Client: I have an antibody Fv designed against thioredoxin from Myxococcota. How does it sit on the target?

Target sequence: MSIADQLFASPGLTVVDFTAAWCGPCRQLAPVLHEIEQAYAGRARVVEVDTDEEPALAQAFRVTAMPTVVLLRDGREVGRFVGARPKKFVVGVVERALAGDVAIASP

Starting design: VH: EVKLEESGGGLVQPGGSMKLSCVASGITFSDYGVSWVRQSPEKGLEWVAEIGTKKSNYATHYAASVKGRFTISRDDSKSSVYLQMNNLRPEDTGIYYCTTPRIGINAFEYWGQGTSLTVSS VL: DIVLTQSPASLAVSLGQRATISCRASESLMDFSLDLLNWFQQRPGQPPKLLIYANLLLESGVPARFSGSGSGTDFSLNIHPMEEDDTAMYFCQQSRSDRHTFGGGTKLEIK

Folding the sequences together gives this model.
């Protein structure tokens, strides 16, 4: 089962982390997303997508910078942000996405 | 292995009625919306109707050409979807496929083999 | 409803060459980032088979010689190299709207 298939395999909220091994800010964000994954077990999934290994998926989502985090609710994008962000910011985005509100992209 | 199997097609006179069934296996049926898509030589592939899951309160949508005449329904305990077709017209003739969309993007991922409907005098 | 116009209606391509099938939508198919345009292959006597979803994503088991391109309202399915097994009808489908629609189809043959 491909990563693309996994993104659309189940209903609910999926937090997609478009990342790369060489990306410094991605390493800063990873532990934050790990904490989110644990805190929201059963309510949200976190999926890591390596853009070097999945170029078509990154292109389809129009990912132009790393990290880019895309929020999928029932397989539909409801928001995204770019760059490493503190946990409080990420929690806010996740809570808005769970409530059905559109998460905003960060400048 | 995902399998969708349609049944109930046949020959019917204009103005008549027919009920199609589709039985699914190999998926958690209650998690999937289901659509009917028909195909004829003259019109090609034409989406007919869809029914959502419990999450959508089983929302239904119909193509304009069948609205008011066709009713889609489902029974999750039987992994089945139905299409009740009333006041049939010759232009309803075709092969009727039961299909399930991929979540979110709604590309029709799984298709049955189809059941043939002919509306003719 | 969103109208999808496919061209050409019929296409003959020599083995090993590139086949290109066009699908144009009456309005944008983009939902946030994804173009909700899907491609199907249909061989005689068979149901449609999903090839590509969201314009660029290959369905599992589909050979890499199939690819999608374009965005917004203008899309193409590319087959390169053309093989004998690719003789079929090809359809685009939009899923941007709850009222899904299909293109009229393109018959692809070996020249």

Consultant: All structures and binding effects here are model predictions, not experimental findings. Numbering runs sequentially along each chain, without an antibody scheme.

In CDR-H3, heavy-chain Arg102 and Ile105 rest against target Phe8, and Arg102 forms a salt bridge with target Asp5. In CDR-L1, light-chain Ser33 hydrogen-bonds to target Arg62, Glu77 and Arg80, while light-chain Asp35 pairs with that same Arg62. Light-chain Leu34, Leu56 and Leu57 cover a target helix from Ala56 to Phe61. Each mutant is compared with the parent sequence, meaning the best design so far.

Client: What happens with heavy-chain K55D and R102Y?

Consultant: The pair is predicted to be tolerated, without a gain, so the parent sequence stays. Heavy-chain Asp55 puts a like charge beside target Asp74, where lysine makes a salt bridge. Heavy-chain Tyr102 keeps contact with target Phe8 but gives up the bridge to Asp5. New backbone hydrogen bonds from CDR-H3 to target Phe8 and Asp74 may compensate.

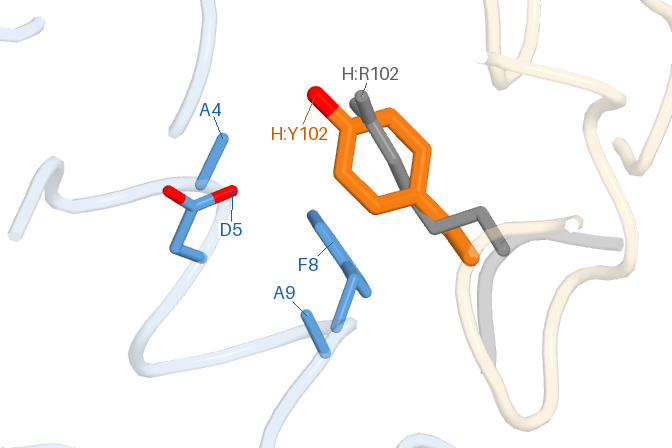
Heavy-chain R102Y, with the old side chain gray, the new one orange, and target residues including Asp5 and Phe8 blue. In every panel, a dashed line is a polar contact in that particular model; only those that persist from model to model count as bonds in the text.

Client: And heavy-chain I103Q with light-chain F32Y?

Consultant: Affinity is expected to stay about level, and neither edit is kept. Heavy-chain Gln103 touches target Asp74 as isoleucine does, and trades packing against target Ser10 for hydrogen bonds to the backbone of Phe8 and Ser10. Light-chain Tyr32 preserves the aromatic contact with target Glu77 and Val78.

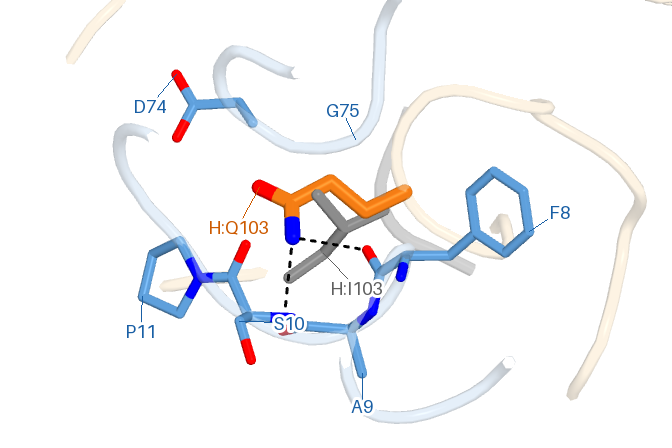
Heavy-chain I103Q beside target Phe8, Ser10 and Asp74.

Client: How about heavy-chain I105Y and light-chain S33H?

Consultant: This mutant is computed to be strongly unfavorable. Light-chain His33 retains serine's hydrogen bonds, and heavy-chain Tyr105 reaches target Arg76 as well as Phe8, though heavy-chain Arg102 leaves Phe8. The contacts hardly explain the drop; the larger rings may fit poorly.

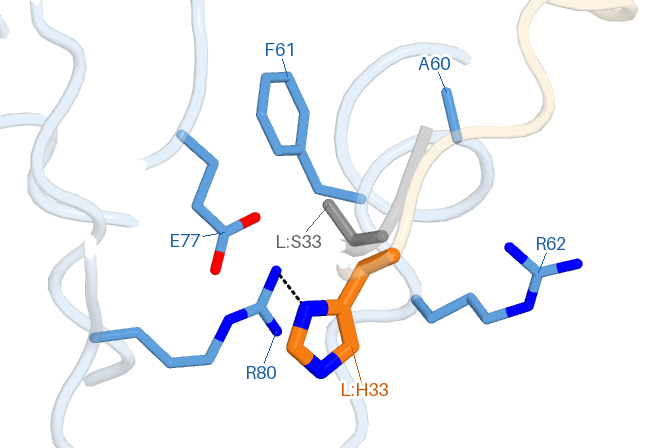
Light-chain S33H among target Phe61, Arg62, Glu77 and Arg80.

Client: What about heavy-chain I105D with light-chain D35G?

Consultant: They are expected to reduce affinity sharply. Heavy-chain Asp105 sets a charge against target Phe8 in place of a hydrophobic group, which probably carries a desolvation cost. Light-chain Gly35 cannot keep the salt bridge to target Arg62, and the bridge from heavy-chain Arg102 to target Asp5 also disappears.

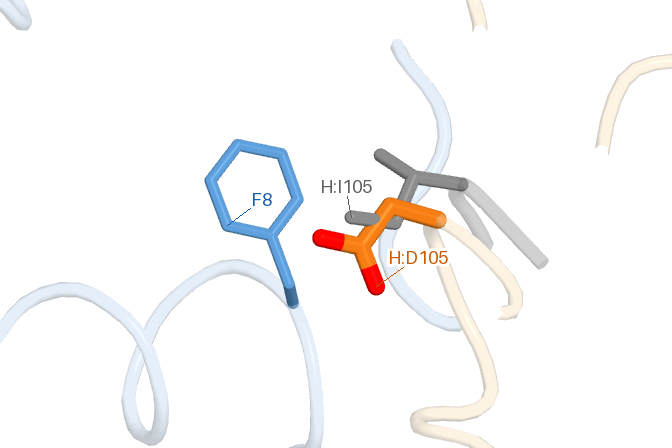
Heavy-chain I105D next to target Phe8.

Client: How do light-chain F32L and L34W fare?

Consultant: They are predicted to be severely damaging. In the parent sequence, light-chain Phe32 lies against target Glu77 and Val78, and light-chain Leu34 against target Ala60 and Phe61. Tryptophan may be too bulky there, but the mutant cannot be placed reliably, so its contacts are unknown.

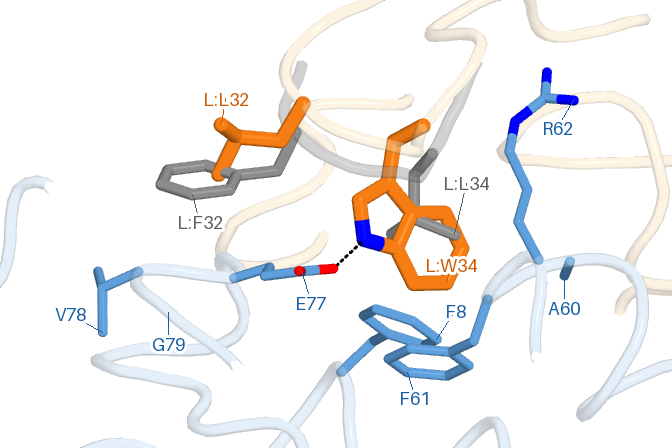
Light-chain F32L and L34W with target Ala60, Phe61, Glu77 and Val78.

Client: And heavy-chain I103M with G104W?

Consultant: These are expected to enhance affinity, and both enter the parent sequence. Heavy-chain Gly104 only grazes the target, whereas tryptophan lies against target Gly75 and Arg76 and hydrogen-bonds to the Gly75 backbone. Heavy-chain Met103 meets target Phe8 and Ala9 instead of Ser10 and Asp74. The added packing plausibly outweighs lost salt bridges to target Asp74 and Arg76, though neither edit can be credited alone.

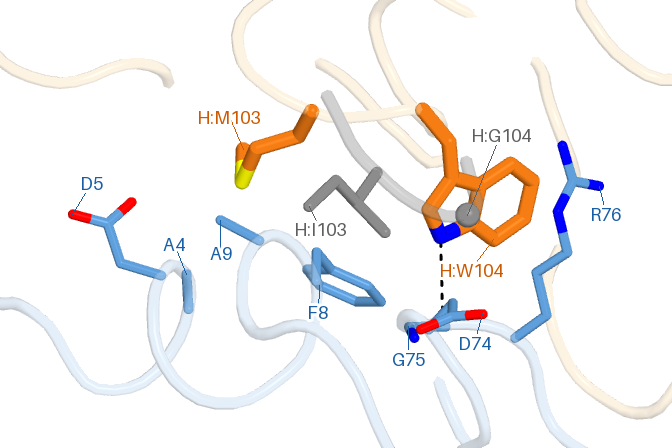
Heavy-chain I103M and G104W near target Phe8, Ala9, Gly75 and Arg76.

Client: What do light-chain D35N and L57G do?

Consultant: The computed effect is highly unfavorable, and no dependable binding geometry emerges. Asparagine removes the charge that pairs with target Arg62, while glycine removes the side chain covering target Phe8, Ala56, Leu57 and Ala60. Either loss could matter.

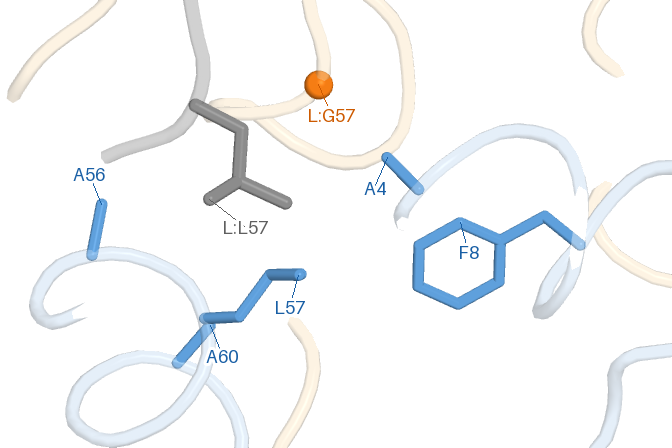
Light-chain L57G facing target Phe8, Ala56, Leu57 and Ala60.

Client: And heavy-chain R102N with light-chain L56M?

Consultant: That combination is expected to reduce affinity greatly. Light-chain Met56 keeps leucine's contacts with target Gln59 and Ala60. Heavy-chain Asn102 loses the salt bridge to target Asp5 and only brushes Phe8 and Ala9. Unlike the earlier tyrosine, it offers little packing, which may explain the difference.

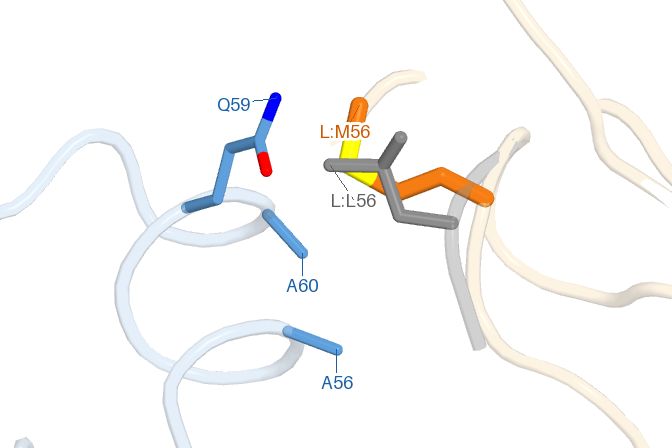
Light-chain L56M beside target Ala56, Gln59 and Ala60.

Client: What about heavy-chain R102T and light-chain S33T?

Consultant: They are predicted to be damaging. Heavy-chain Thr102 gives up target Asp5 and merely skims Ala9. Light-chain Thr33 retains most of serine's interactions but loses the hydrogen bond to target Glu77, perhaps because its extra methyl group reorients the hydroxyl.

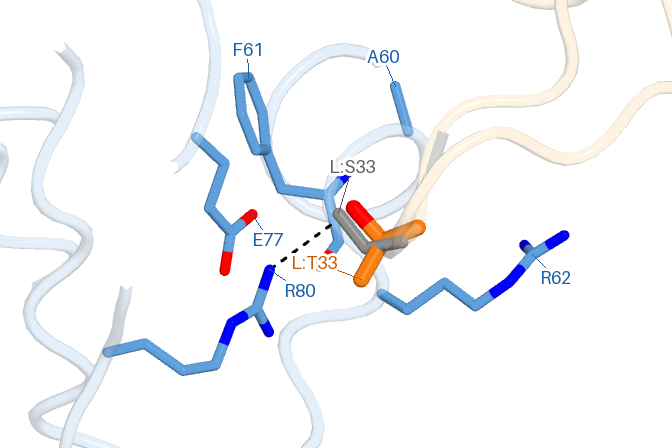
Light-chain S33T with target Phe61, Arg62, Glu77 and Arg80.

Client: How do light-chain D31F and F32I compare?

Consultant: Together they are predicted to be advantageous, and this mutant becomes the parent sequence. Light-chain Asp31 has no stable partner by now, whereas phenylalanine lies along target Ala105, Ser106 and Pro107. Light-chain Ile32 keeps target Glu77 but releases Val78 and Ile104. Heavy-chain Trp104 and light-chain Leu36 also meet target Pro107, suggesting that the pair helps form a hydrophobic cradle for the target's C-terminal tail.

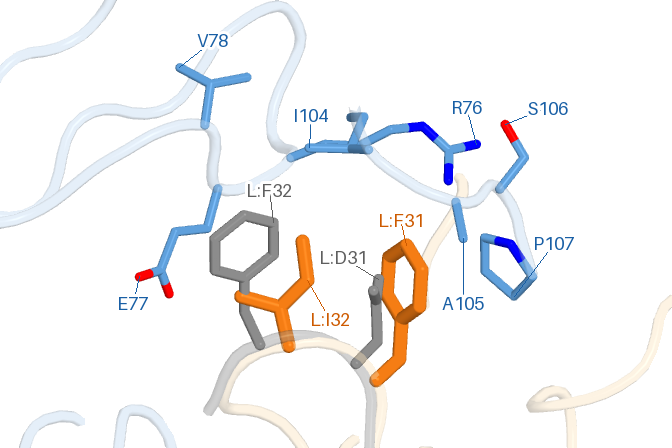
Light-chain D31F and F32I near target Glu77, Ala105, Ser106 and Pro107.

Client: And heavy-chain M103R with I105T?

Consultant: These are computed to be very unfavorable. Heavy-chain Arg103 exchanges packing against target Phe8 and Ala9 for a hydrogen bond to the Ala9 backbone. Heavy-chain Thr105 still touches target Phe8 but is more polar than isoleucine. Poorer hydrophobic cover may be responsible, along with lost light-chain contacts to the target's tail.

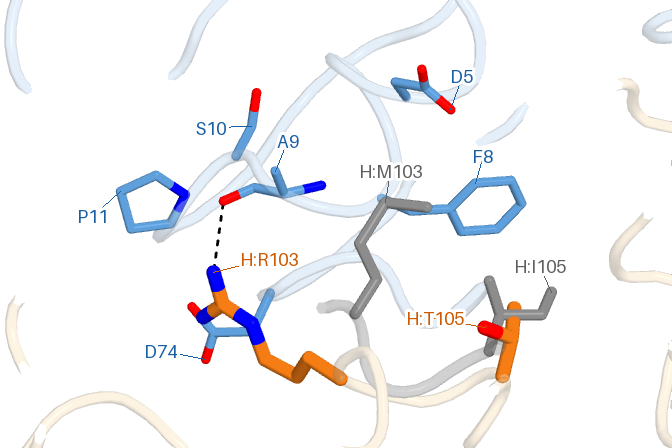
Heavy-chain M103R and I105T around target Phe8 and Ala9.

Client: What happens with heavy-chain I105V and light-chain S33Y?

Consultant: The prediction is that they are severely damaging, with no trustworthy bound arrangement. Valine shortens the side chain facing target Phe8, and tyrosine may crowd the polar site where serine bonds to target Arg62, Glu77 and Arg80.

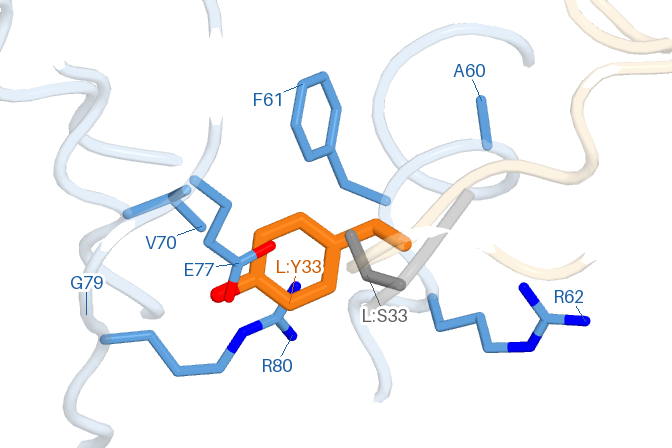
Light-chain S33Y, overlaid on the parent sequence's pose, with target Arg62, Glu77 and Arg80.

Client: How about light-chain L57V and R96N?

Consultant: This mutant is expected to reduce affinity substantially. Light-chain Val57 still reaches target Leu57 but no longer Phe8, Ala56 or Ala60, so it seems too short. Light-chain Asn96 loses arginine's glancing contact with target Pro107, and other packing around that tail thins.

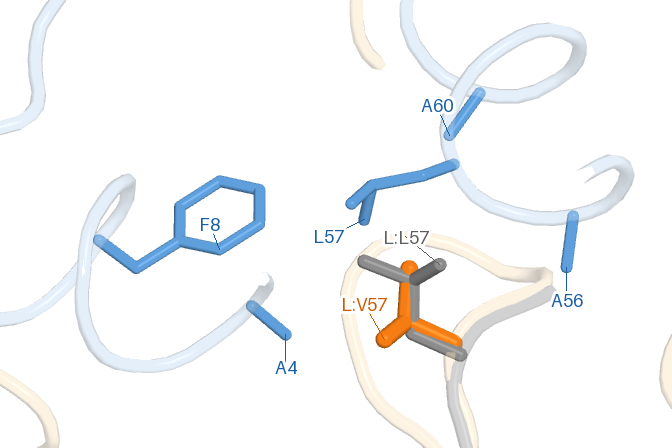
Light-chain L57V opposite target Phe8, Ala56, Leu57 and Ala60.

Client: And heavy-chain R102L with light-chain F31D?

Consultant: They are computed to be strongly unfavorable. Heavy-chain Leu102 loses target Asp5 and finds no lasting partner. Light-chain Asp31 regains its original salt bridge to target Arg76, but the packing around target Pro107 comes apart. That bridge apparently cannot offset the combined losses.

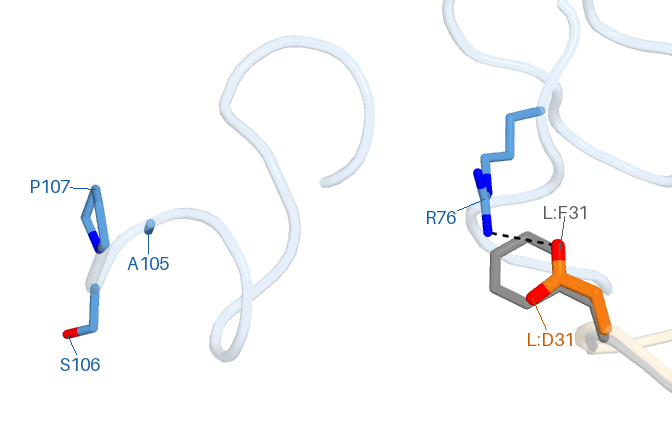
Light-chain F31D with target Arg76, Ala105, Ser106 and Pro107.

Client: What do heavy-chain W104D and light-chain L57Y do?

Consultant: A highly damaging effect is predicted, and the mutant's placement is uncertain. Aspartate lacks the broad ring that covers target Gly75, Arg76 and Pro107, while tyrosine may be too large for leucine's place against the target helix.

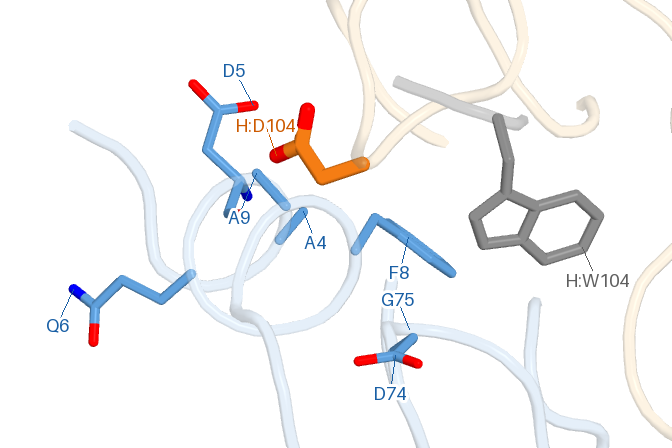
Heavy-chain W104D, superimposed on the parent sequence's pose, near target Phe8, Asp74 and Gly75.

Client: And heavy-chain I105V with light-chain L57N?

Consultant: They are expected to reduce affinity steeply. The complex is too uncertain to read new contacts from. Both original side chains touch target Phe8, and asparagine, though close to leucine in size, brings a polar amide that probably suits this nonpolar patch poorly.

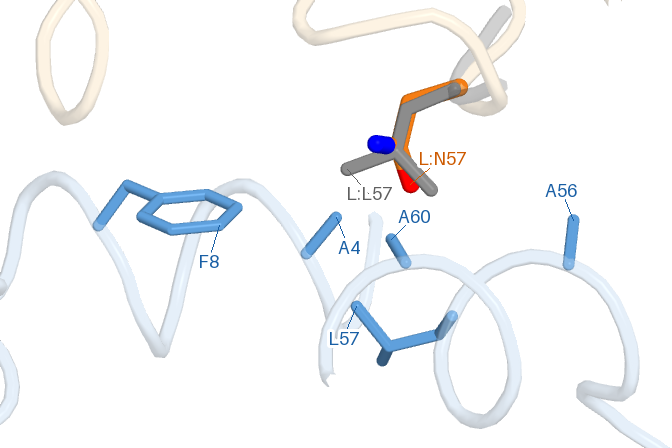
Light-chain L57N, overlaid on the parent sequence's pose, with target Phe8, Leu57 and Ala60.

Client: What about heavy-chain I105L and light-chain L36R?

Consultant: The pair is computed to be very unfavorable. Heavy-chain Leu105 maintains contact with target Phe8, but light-chain Arg36 loses leucine's hold on target Pro107, and heavy-chain Trp104 leaves that proline too. A disrupted cradle is a plausible cause, although the changed shape at heavy-chain position 105 may contribute.

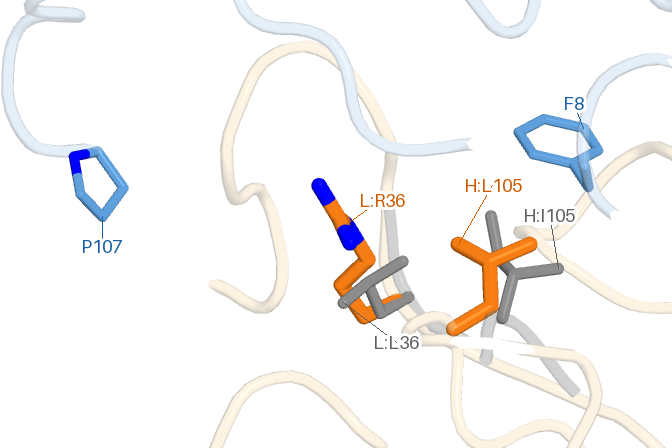
Heavy-chain I105L and light-chain L36R with target Phe8 and Pro107.

Client: How do light-chain L56Y and D98L fare?

Consultant: They are predicted to be damaging. Light-chain Tyr56 meets target Gln59 and Ala60 as leucine does, and light-chain position 98 only grazes target Pro107 either way. The contacts do not explain this result.

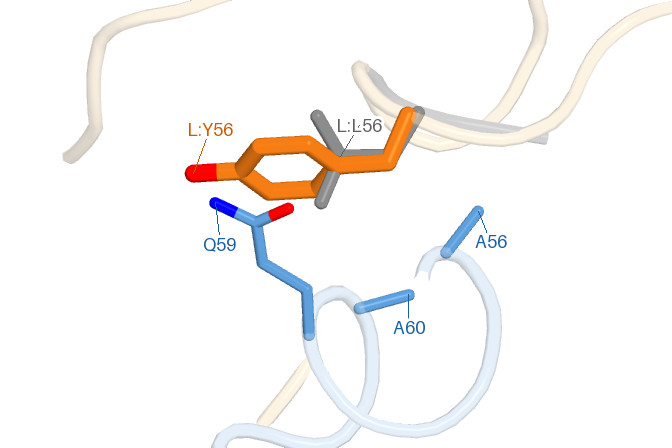
Light-chain L56Y beside target Ala56, Gln59 and Ala60.

Client: Which design comes out best overall?

Consultant: The one carrying heavy-chain I103M and G104W with light-chain D31F and F32I. It is computed to be far more favorable than the start, with a confidently predicted interface.

Final design: VH: EVKLEESGGGLVQPGGSMKLSCVASGITFSDYGVSWVRQSPEKGLEWVAEIGTKKSNYATHYAASVKGRFTISRDDSKSSVYLQMNNLRPEDTGIYYCTTPRMWINAFEYWGQGTSLTVSS VL: DIVLTQSPASLAVSLGQRATISCRASESLMFISLDLLNWFQQRPGQPPKLLIYANLLLESGVPARFSGSGSGTDFSLNIHPMEEDDTAMYFCQQSRSDRHTFGGGTKLEIK

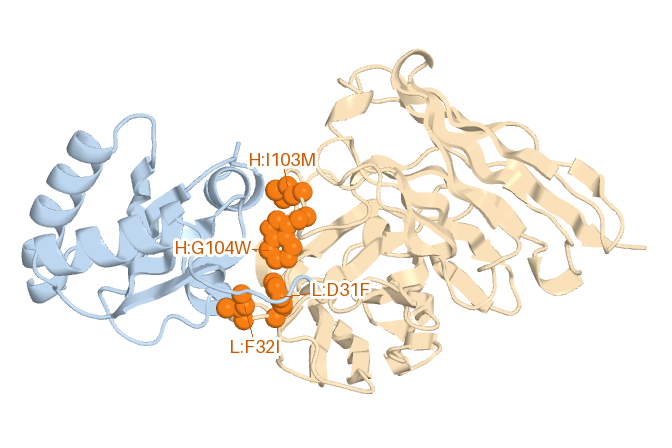
The whole final complex, with the target pale blue, the binder pale orange, and side chains that differ from the start as orange spheres.

Client: So what does this target want from a binder?

Consultant: The predictions favor hydrophobic cover over target Phe8 and the neighboring helix, supplied by heavy-chain Met103 and Ile105 and light-chain Leu34, Leu56 and Leu57. They also favor aromatic rings at heavy-chain position 104 and light-chain position 31, which join light-chain Leu36 around target Pro107.

On the polar side, they favor a small serine at light-chain position 33, an acid at light-chain position 35 facing target Arg62, and heavy-chain Arg102 facing target Asp5, although tyrosine there is tolerated in one pairing. Because the edits come in pairs, these preferences are inferences.

The things to avoid are added bulk at light-chain positions 33 and 34, shorter or more polar residues at light-chain position 57, and charges in the cradle around target Pro107. Even conservative edits call for care at heavy-chain Ile105 and light-chain Leu56 and Leu57, since every mutant that alters one of them is predicted to be damaging.